User: What surface does this minibinder cover on its target, a bacterial dTDP-4-dehydrorhamnose 3,5-epimerase?

Target: MQFKELGIAGAFIIEPNLFSDERGIFRRHYCSEEYAKHGINTGVMQGNVSENPHVHTLRGFHYQNAPHAEGKTISCITGSIYDIVVDLRSDSDTYLKWESVILDTDNRNQLYVPPGCANAFLTTEKKTIIHYYMSELYAPNSYQGFSYKDPEFNFIWPSAVEHISKKDENLPYYFDSLRFIKNT

Starting binder: GSASEEEEEEKISRIIAYLDIAADLLRKIIRDYKSGDPKDRKKLKHHLRVFFRVIRALIRAIKED

Predicted structure:
């Protein structure tokens, strides 16, 4: 695997090594040893699949707060997405900066989103299937999100959003969503 | 708690979050001013911009009583 760090520290594009023969292509999808060499938390607590029949479907922005902040390894199994990563780590040099990547069946790349970053994607092909691993379980008290339209970030999306859940459509702006959460 | 008490708790929670973020930004600003490295000083524009944005949010939250 080839790991290309983004401008957001600890976020990576992960390019697979391909093995081809007459049957098709084999590639390693996950390797805890290779991930650990780049400081990626190798714990897999959940694996998730989203199946998106429609083009221009938006999911996000989503993240979990400490102490349940998760890392995500995101793969496009079929179709294509435009994915935005936002740095929400206030002690990071890139706090509130964002970057975009394309994950598709042609590049076969994965995206690692580190703990303390938010992620959203827009499908750019119909029948797009996304798989991702999470390093933390879903923790409803730490679960957070904010609007893809948040003016704080001046996001650039490649097209209009045509399909979005009511929950994601009604997410607050980032600064309005911030809370200090006491543990009991 | 009443709805009014819950709204006050939400406001206090936001204020604490803004203060924590502002503290992190201030530490970075001081670090970058003290640095002799031009690369660190290039980050100052971004950190100062975000710091003042957080301060505006903090002031607005305090004034909304």
């Amino acid at each position: 695997m080839q790991f290309k760090e983004l401008g957001i520290a600890g976020a990576f594009i992960i390019e697979p090594n391909l093995f081809s023969d007459e049957r098709g292509i084999f590639r390693r999808h996950y390797c805890s040893e290779e991930y650990a060499k780049h400081g990626i938390n190798t714990g897999v607590m959940q694996g998730n699949v989203s199946e998106n029949p429609h083009v221009h479907t938006l999911r996000g922005f989503h993240y979990q707060n400490a102490p349940h902040a998760e890392g995500k390894t995101i793969s496009c199994i079929t179709g294509s997405i435009y994915d935005i990563v936002v740095d929400l780590r206030s002690d990071s040099d890139t706090y509130l900066k964002w970057e975009s990547v394309i994950l598709d069946t042609d590049n076969r790349n994965q995206l690692y989103v580190p703990p303390g970053c938010a992620n959203a994607f827009l499908t750019t092909e119909k029948k797009t299937i996304i798989h991702y691993y999470m390093s933390e379980l879903y923790a409803p008290n730490s679960y957070q999100g904010f609007s893809y339209k948040d003016p704080e970030f001046n996001f650039i999306w490649p097209s209009a959003v045509e399909h979005i859940s009511k929950k994601d459509e009604n997410l607050p702006y980032y600064f309005d969503s911030l809370r200090f959460i006491k543990n009991t | 708690g009443s709805a009014s008490e819950e709204e006050e708790e939400e406001k206090i929670s936001r204020i604490i979050a803004y203060l924590d973020i502002a503290a992190d930004l201030l530490r970075k600003i001081i670090r970058d001013y003290k640095s002799g490295d031009p690369k660190d000083r290039k980050k100052l524009k971004h950190h100062l911009r975000v710091f003042f944005r957080v301060i505006r949010a903090l002031i607005r939250a305090i004034k909304e009583d």

Expert: Its two helices lie across target residues S90 to K97, mostly a loop, and a second stretch from F175 to F180, with E152 alongside. This surface mixes hydrophobic side chains with acidic ones and exposed backbone. The structures and binding effects all come from a computer model, and none is measured. Each step is compared with the template, meaning the best design so far.

User: What do K43R and V50M do to the starting binder?

Expert: The pair is predicted to bind far worse. R43 keeps the lysine's salt bridge to target D93, and M50 rests against target Y95 and L96 as valine does. Contacts shift a little elsewhere, but they do not explain so large a drop.

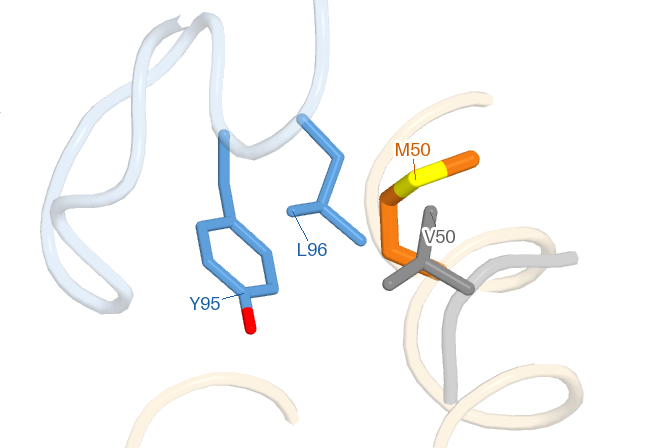
V50M is shown beside target Y95 and L96, with the old side chain gray, the new one orange and target residues blue. These views use one predicted model apiece and draw its polar contacts as dashes; a bond that most other predictions lack is treated as absent in the text.

User: How about V50Y with R53L?

Expert: Predicted binding is far worse, and the model cannot place the binder reliably. In the template, R53 forms a salt bridge with target E152 and leans on target F175. Leucine cannot supply that charge, and tyrosine may crowd the valine's space, so either could be responsible.

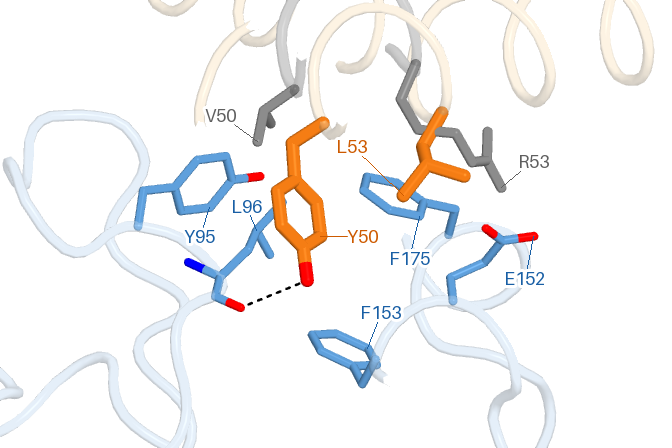
V50Y and R53L are shown with target Y95, L96, E152, F153 and F175.

User: And E10D, I21L, V50I and R53Y together?

Expert: This variant is also predicted to bind far worse, with no dependable placement. Three replacements look mild, but they alter the reach of E10 toward target R179, the shape of I21 against target S90, Y95 and L178, and the bulk at position 50. R53Y removes the charge facing target E152. Their effects cannot be separated.

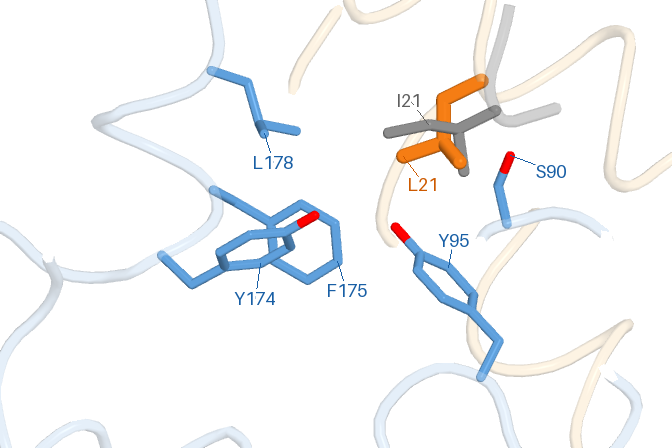
I21L is shown among target S90, Y95, Y174, F175 and L178.

User: What happens with E10Q and R53H?

Expert: The design is expected to bind far worse, and its position on the target is uncertain. Both original residues form salt bridges, E10 with target R179 and R53 with target E152. Glutamine is neutral and histidine mostly so, which makes lost charge pairing a plausible cause.

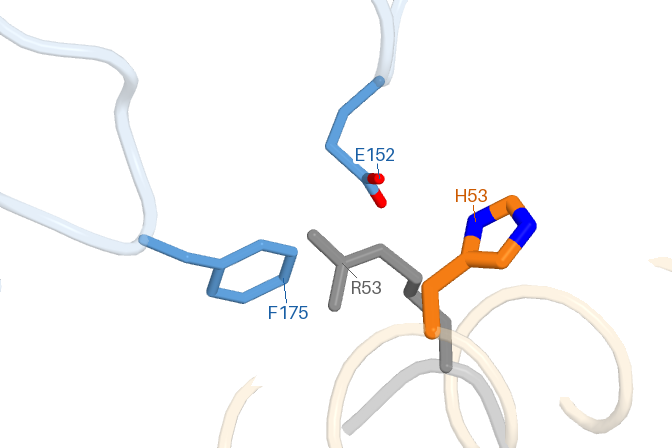
R53H is shown next to target E152 and F175.

User: What about D24T, H47M, V50M and R53F?

Expert: The prediction is far worse binding, with no trustworthy arrangement to inspect. In the template, D24 hydrogen bonds to target S90, and H47 to the backbone of target D93. Methionine cannot stand in for that histidine bond, nor phenylalanine for the R53 salt bridge, so several polar links may fail together.

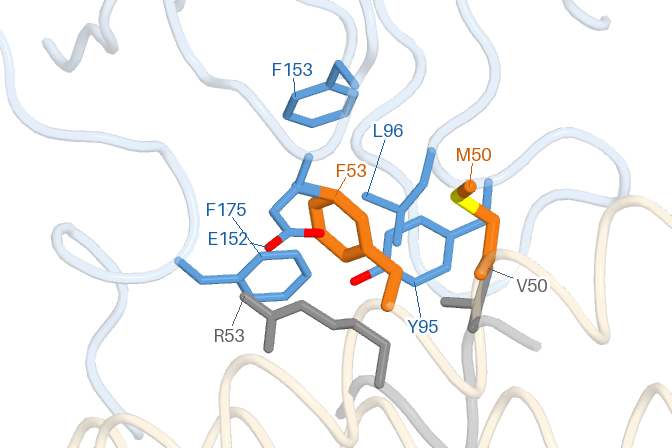
R53F and V50M appear with target Y95, L96, E152, F153 and F175.

User: How do I21T, L25K, R31L and R53K fare?

Expert: They are predicted to bind far worse, and the binder finds no clear seat. I21 and L25 normally cover target Y95, while R31 pairs with target D93. The replacements put polar groups by the aromatic ring and a hydrophobic one by the acid, a likely mismatch. Whether lysine alone could serve at position 53 remains open.

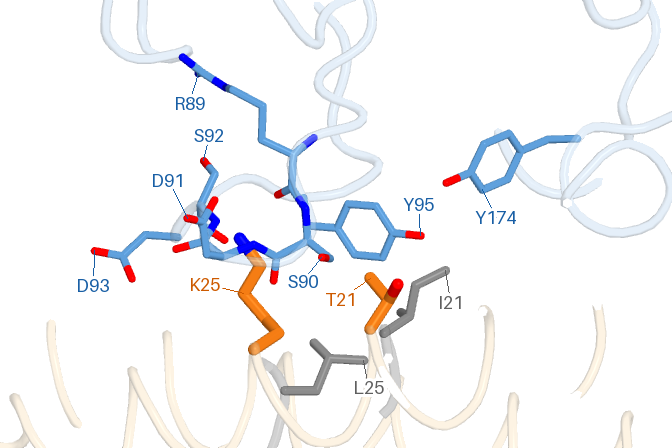
I21T and L25K, laid onto the earlier design's pose, appear with target R89 to D93, Y95 and Y174.

User: What comes of E10G and A17N?

Expert: Modelled binding is far worse. Glycine gives up the salt bridge to target R179. The small A17 fits against target L178 and R179, whereas asparagine only grazes L178 and I181, and binder S13 loses its hydrogen bonds to target F180. Position 17 may lack room for a larger polar group. New salt bridges from binder R60 and E64 apparently do not compensate.

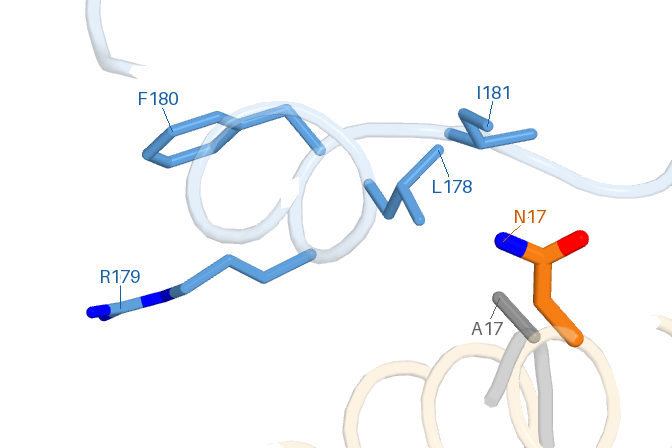
A17N is shown against target L178, R179, F180 and I181.

User: Suppose the step is D24E, K28L, R31S and H47Q?

Expert: That design is predicted to bind worse. E24 loses the hydrogen bond to target S90 and brings its negative charge near target D91. L28 still touches D91 but cannot bond to the loop backbone as lysine does. S31 drops the salt bridge to target D93, and Q47 only brushes that residue. A looser polar hold on this loop is a reasonable explanation.

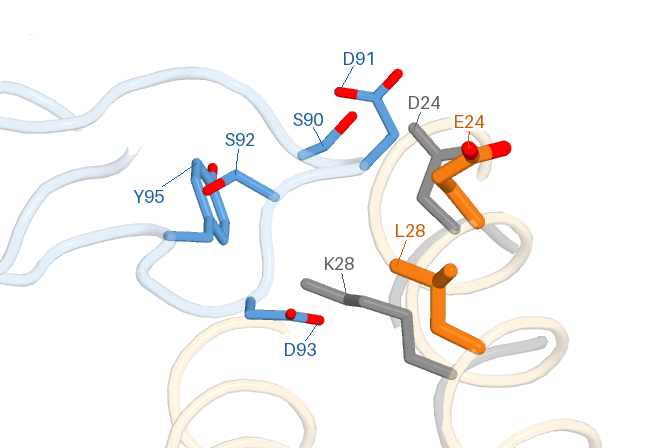
K28L and D24E are shown with target S90, D91, S92, D93 and Y95.

User: What does A3L do alone?

Expert: Predicted binding is about the same, so the starting design remains the template. Neither side chain makes lasting contact with the target from this end of the first helix. A salt bridge appears between binder E9 and target K182, without evident benefit.

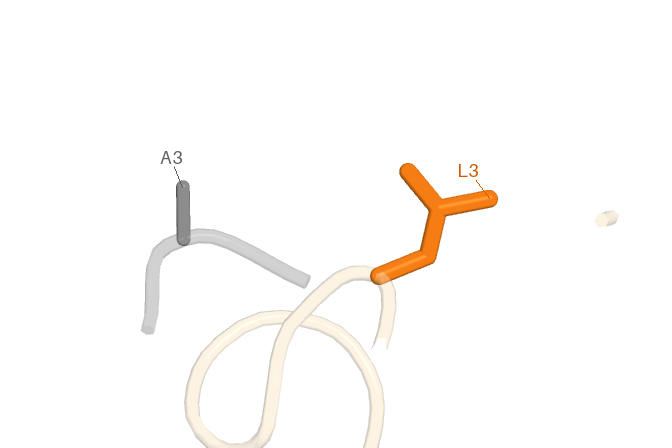
A3L is shown with the old binder laid onto the new pose and no target residue near enough to draw.

User: And E7Q, S13Q, I16L and K28L?

Expert: This combination is predicted to bind better and becomes the template. Q7, like the glutamate, has no steady partner on the target. Q13 keeps the hydrogen bonds to the backbone of target F180, and L16 lies against F180 as isoleucine does. L28 gives up bonds to the backbone of target S90 and S92 but stays on D91.

Elsewhere, binder D20 meets target F180, binder R53 adds a bond to the backbone of target E152, and binder A57 takes over its contact with target F175. No single replacement can take the credit. K28L also occurs in the unfavorable set with D24E, so its companions evidently matter.

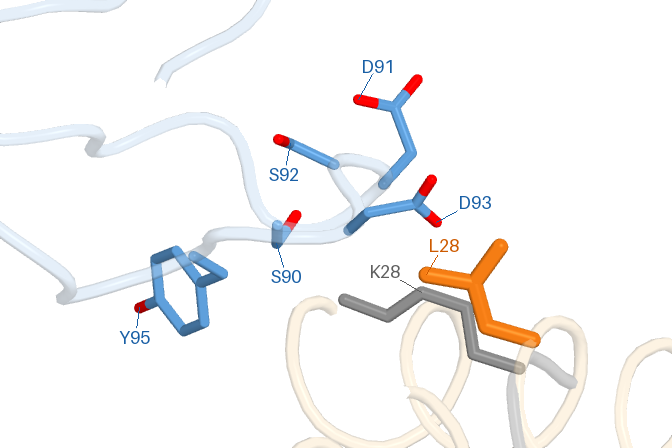
K28L is shown beside target S90, D91, S92, D93 and Y95.

User: What is the effect of L26S?

Expert: The binder is predicted to bind better, and S26 is carried forward. Neither leucine nor serine at this first-helix position has a stable target contact, so the contacts do not explain the gain. An indirect effect on how the helices sit together is possible.

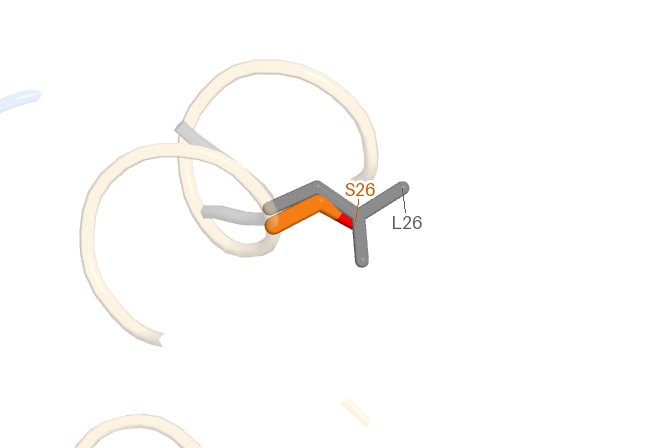
L26S is shown with no target residue close enough to draw.

User: How about R14M with L16V?

Expert: Binding is expected to be worse. R14 lies against target D176 in the template, while methionine moves to target R179. The shorter V16 no longer reaches target F180, and binder Q13 loses its bonds to the F180 backbone. That weakened hold may be the cause, though losing a positive charge beside D176 could contribute.

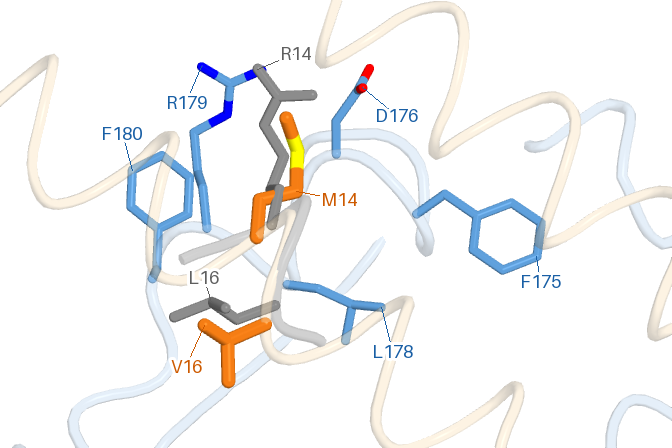
R14M and L16V appear with target F175, D176, L178, R179 and F180.

User: What do Y18D and D24T give?

Expert: They give a design predicted to bind far worse, and in a different orientation. Y18 covers target F175 and L178, whereas D18 ends up by target F180 and I181. T24 touches target S90 and Y95 but lacks the aspartate's hydrogen bond. A charged group probably suits the F175 and L178 patch poorly, although this step does not isolate it.

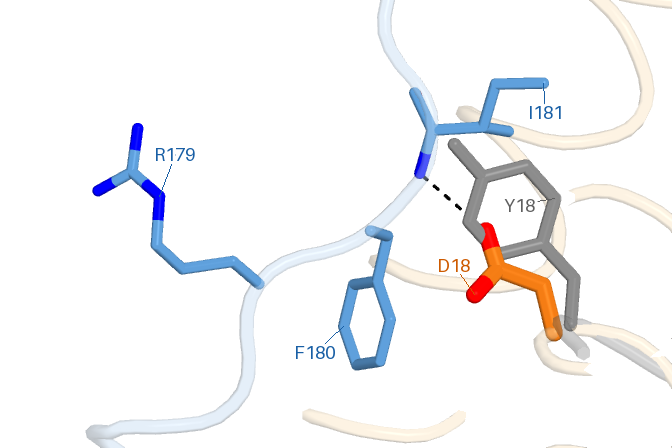
Y18D is shown with target R179, F180 and I181, with the old binder laid onto the new pose.

User: And H46R by itself?

Expert: It is predicted to bind worse. This second-helix histidine bonds to the backbone of target Y95 and rests on target K97. Arginine keeps that bond and adds one to the backbone of target D93, but leaves K97 for T94. Farther away, binder Q13 loses a bond to target F180 and binder A17 loses touch with target L178. The longer side chain may gain locally while disturbing the overall fit.

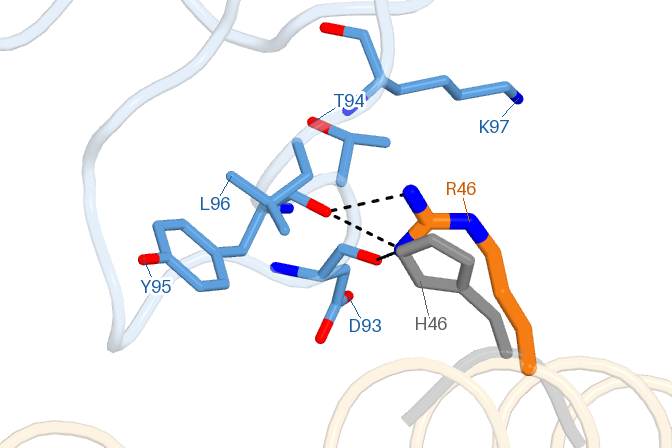
H46R is shown along target D93, T94, Y95, L96 and K97.

User: What about Q13D, I21Y, D24S and V54Y?

Expert: Computed binding is far worse, and no reliable complex emerges. I21 sits against target S90 and Y95, and V54 against target F175, where tyrosines may be too bulky. The other two replacements alter residues that hydrogen bond to target F180 and S90, so the cause is uncertain.

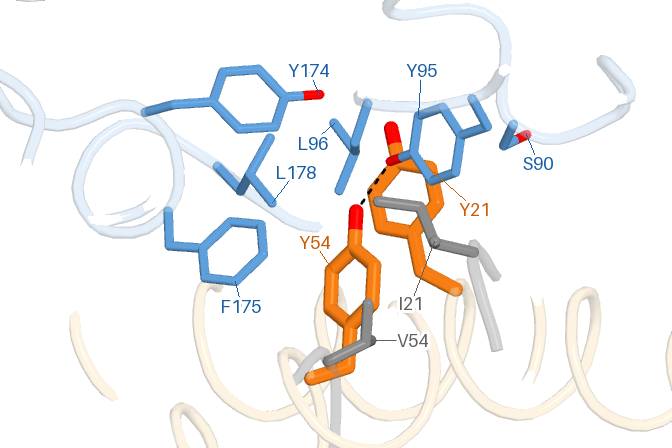
I21Y and V54Y appear with target S90, Y95, L96, Y174, F175 and L178.

User: How does the template respond to Y18L and V50N?

Expert: It is predicted to bind better, and both replacements are kept. L18 loses the tyrosine's bond to the backbone of target F175 but still covers F175 and L178, suggesting that hydrophobic contact is what counts there. N50 stays against target Y95 and L96, and its amide adds a hydrogen bond to the Y95 backbone. Binder L25 and R53 gain contact with target Y95 and L96 respectively, though binder H47 loses its bond to target D93 and binder D32 comes near that acid. Either replacement could drive the gain.

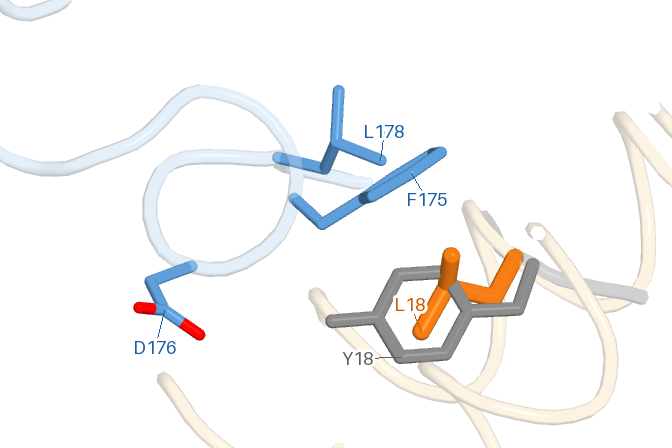
Y18L is shown beside target F175, D176 and L178.

User: What does L25S do?

Expert: Predicted binding is essentially unchanged, and the template keeps leucine. L25 lies against target Y95, while serine only skims target S90, and binder R53 slips off target F175. Those contacts appear dispensable in this setting.

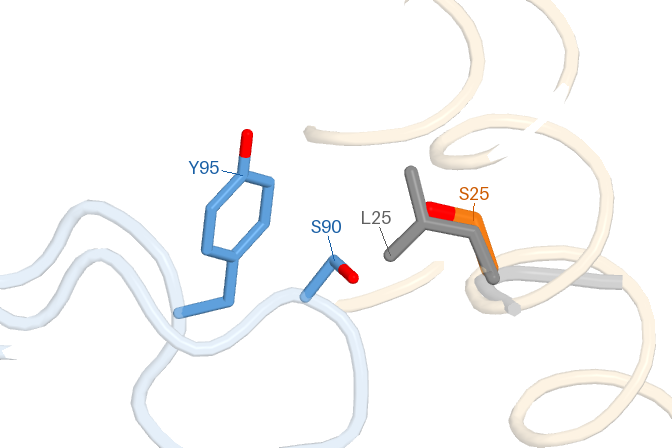
L25S is shown with target S90 and Y95.

User: Which design is best overall?

Expert: It is the one carrying E7Q, S13Q, I16L, Y18L, L26S, K28L and V50N, which is predicted to bind far better than the start, with a confidently modelled interface.

Its sequence: GSASEEQEEEKIQRILALLDIAADLSRLIIRDYKSGDPKDRKKLKHHLRNFFRVIRALIRAIKED

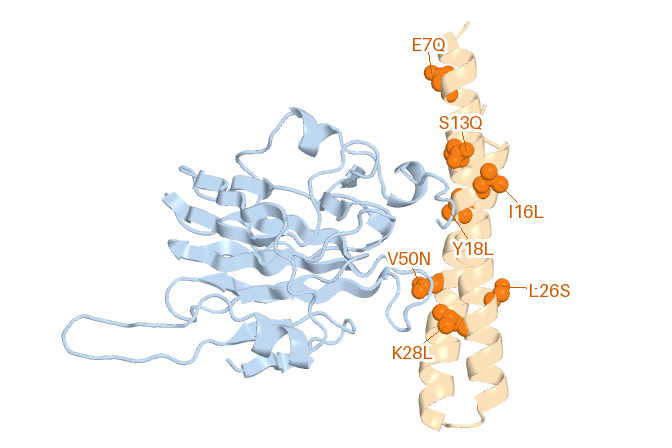
The whole final complex is shown with the target pale blue, the binder pale orange and side chains that differ from the start as orange spheres.

User: What does this target want from a binder?

Expert: The predictions favor moderately sized hydrophobic side chains surrounded by polar links, though most evidence comes from grouped replacements. On the first helix, that means leucine at 16 reaching target F180, a small alanine at 17, leucine at 18 on target F175 and L178, and isoleucine at 21 on target Y95. Around them, binder Q13 bonds backbone to backbone with target F180, D24 bonds to target S90, and R31 pairs with target D93.

On the second helix, they favor K43 and H47 at target D93, histidine at 46 and asparagine at 50 bonding to the backbone of target Y95, a compact V54 on target F175, and R53 paired with target E152. Away from the interface, serine is preferred to leucine at 26, while positions 3 and 25 tolerate the changes tried.

The predictions disfavor arginine at 46, along with combinations that put bulky groups at 21, 50 or 54, place an acid at 18, shorten 16, enlarge 17 or strip polar partners from the target's S90 to D93 loop. Every variant that replaces R53, always alongside other changes, is predicted to bind far worse, so that arginine is best kept.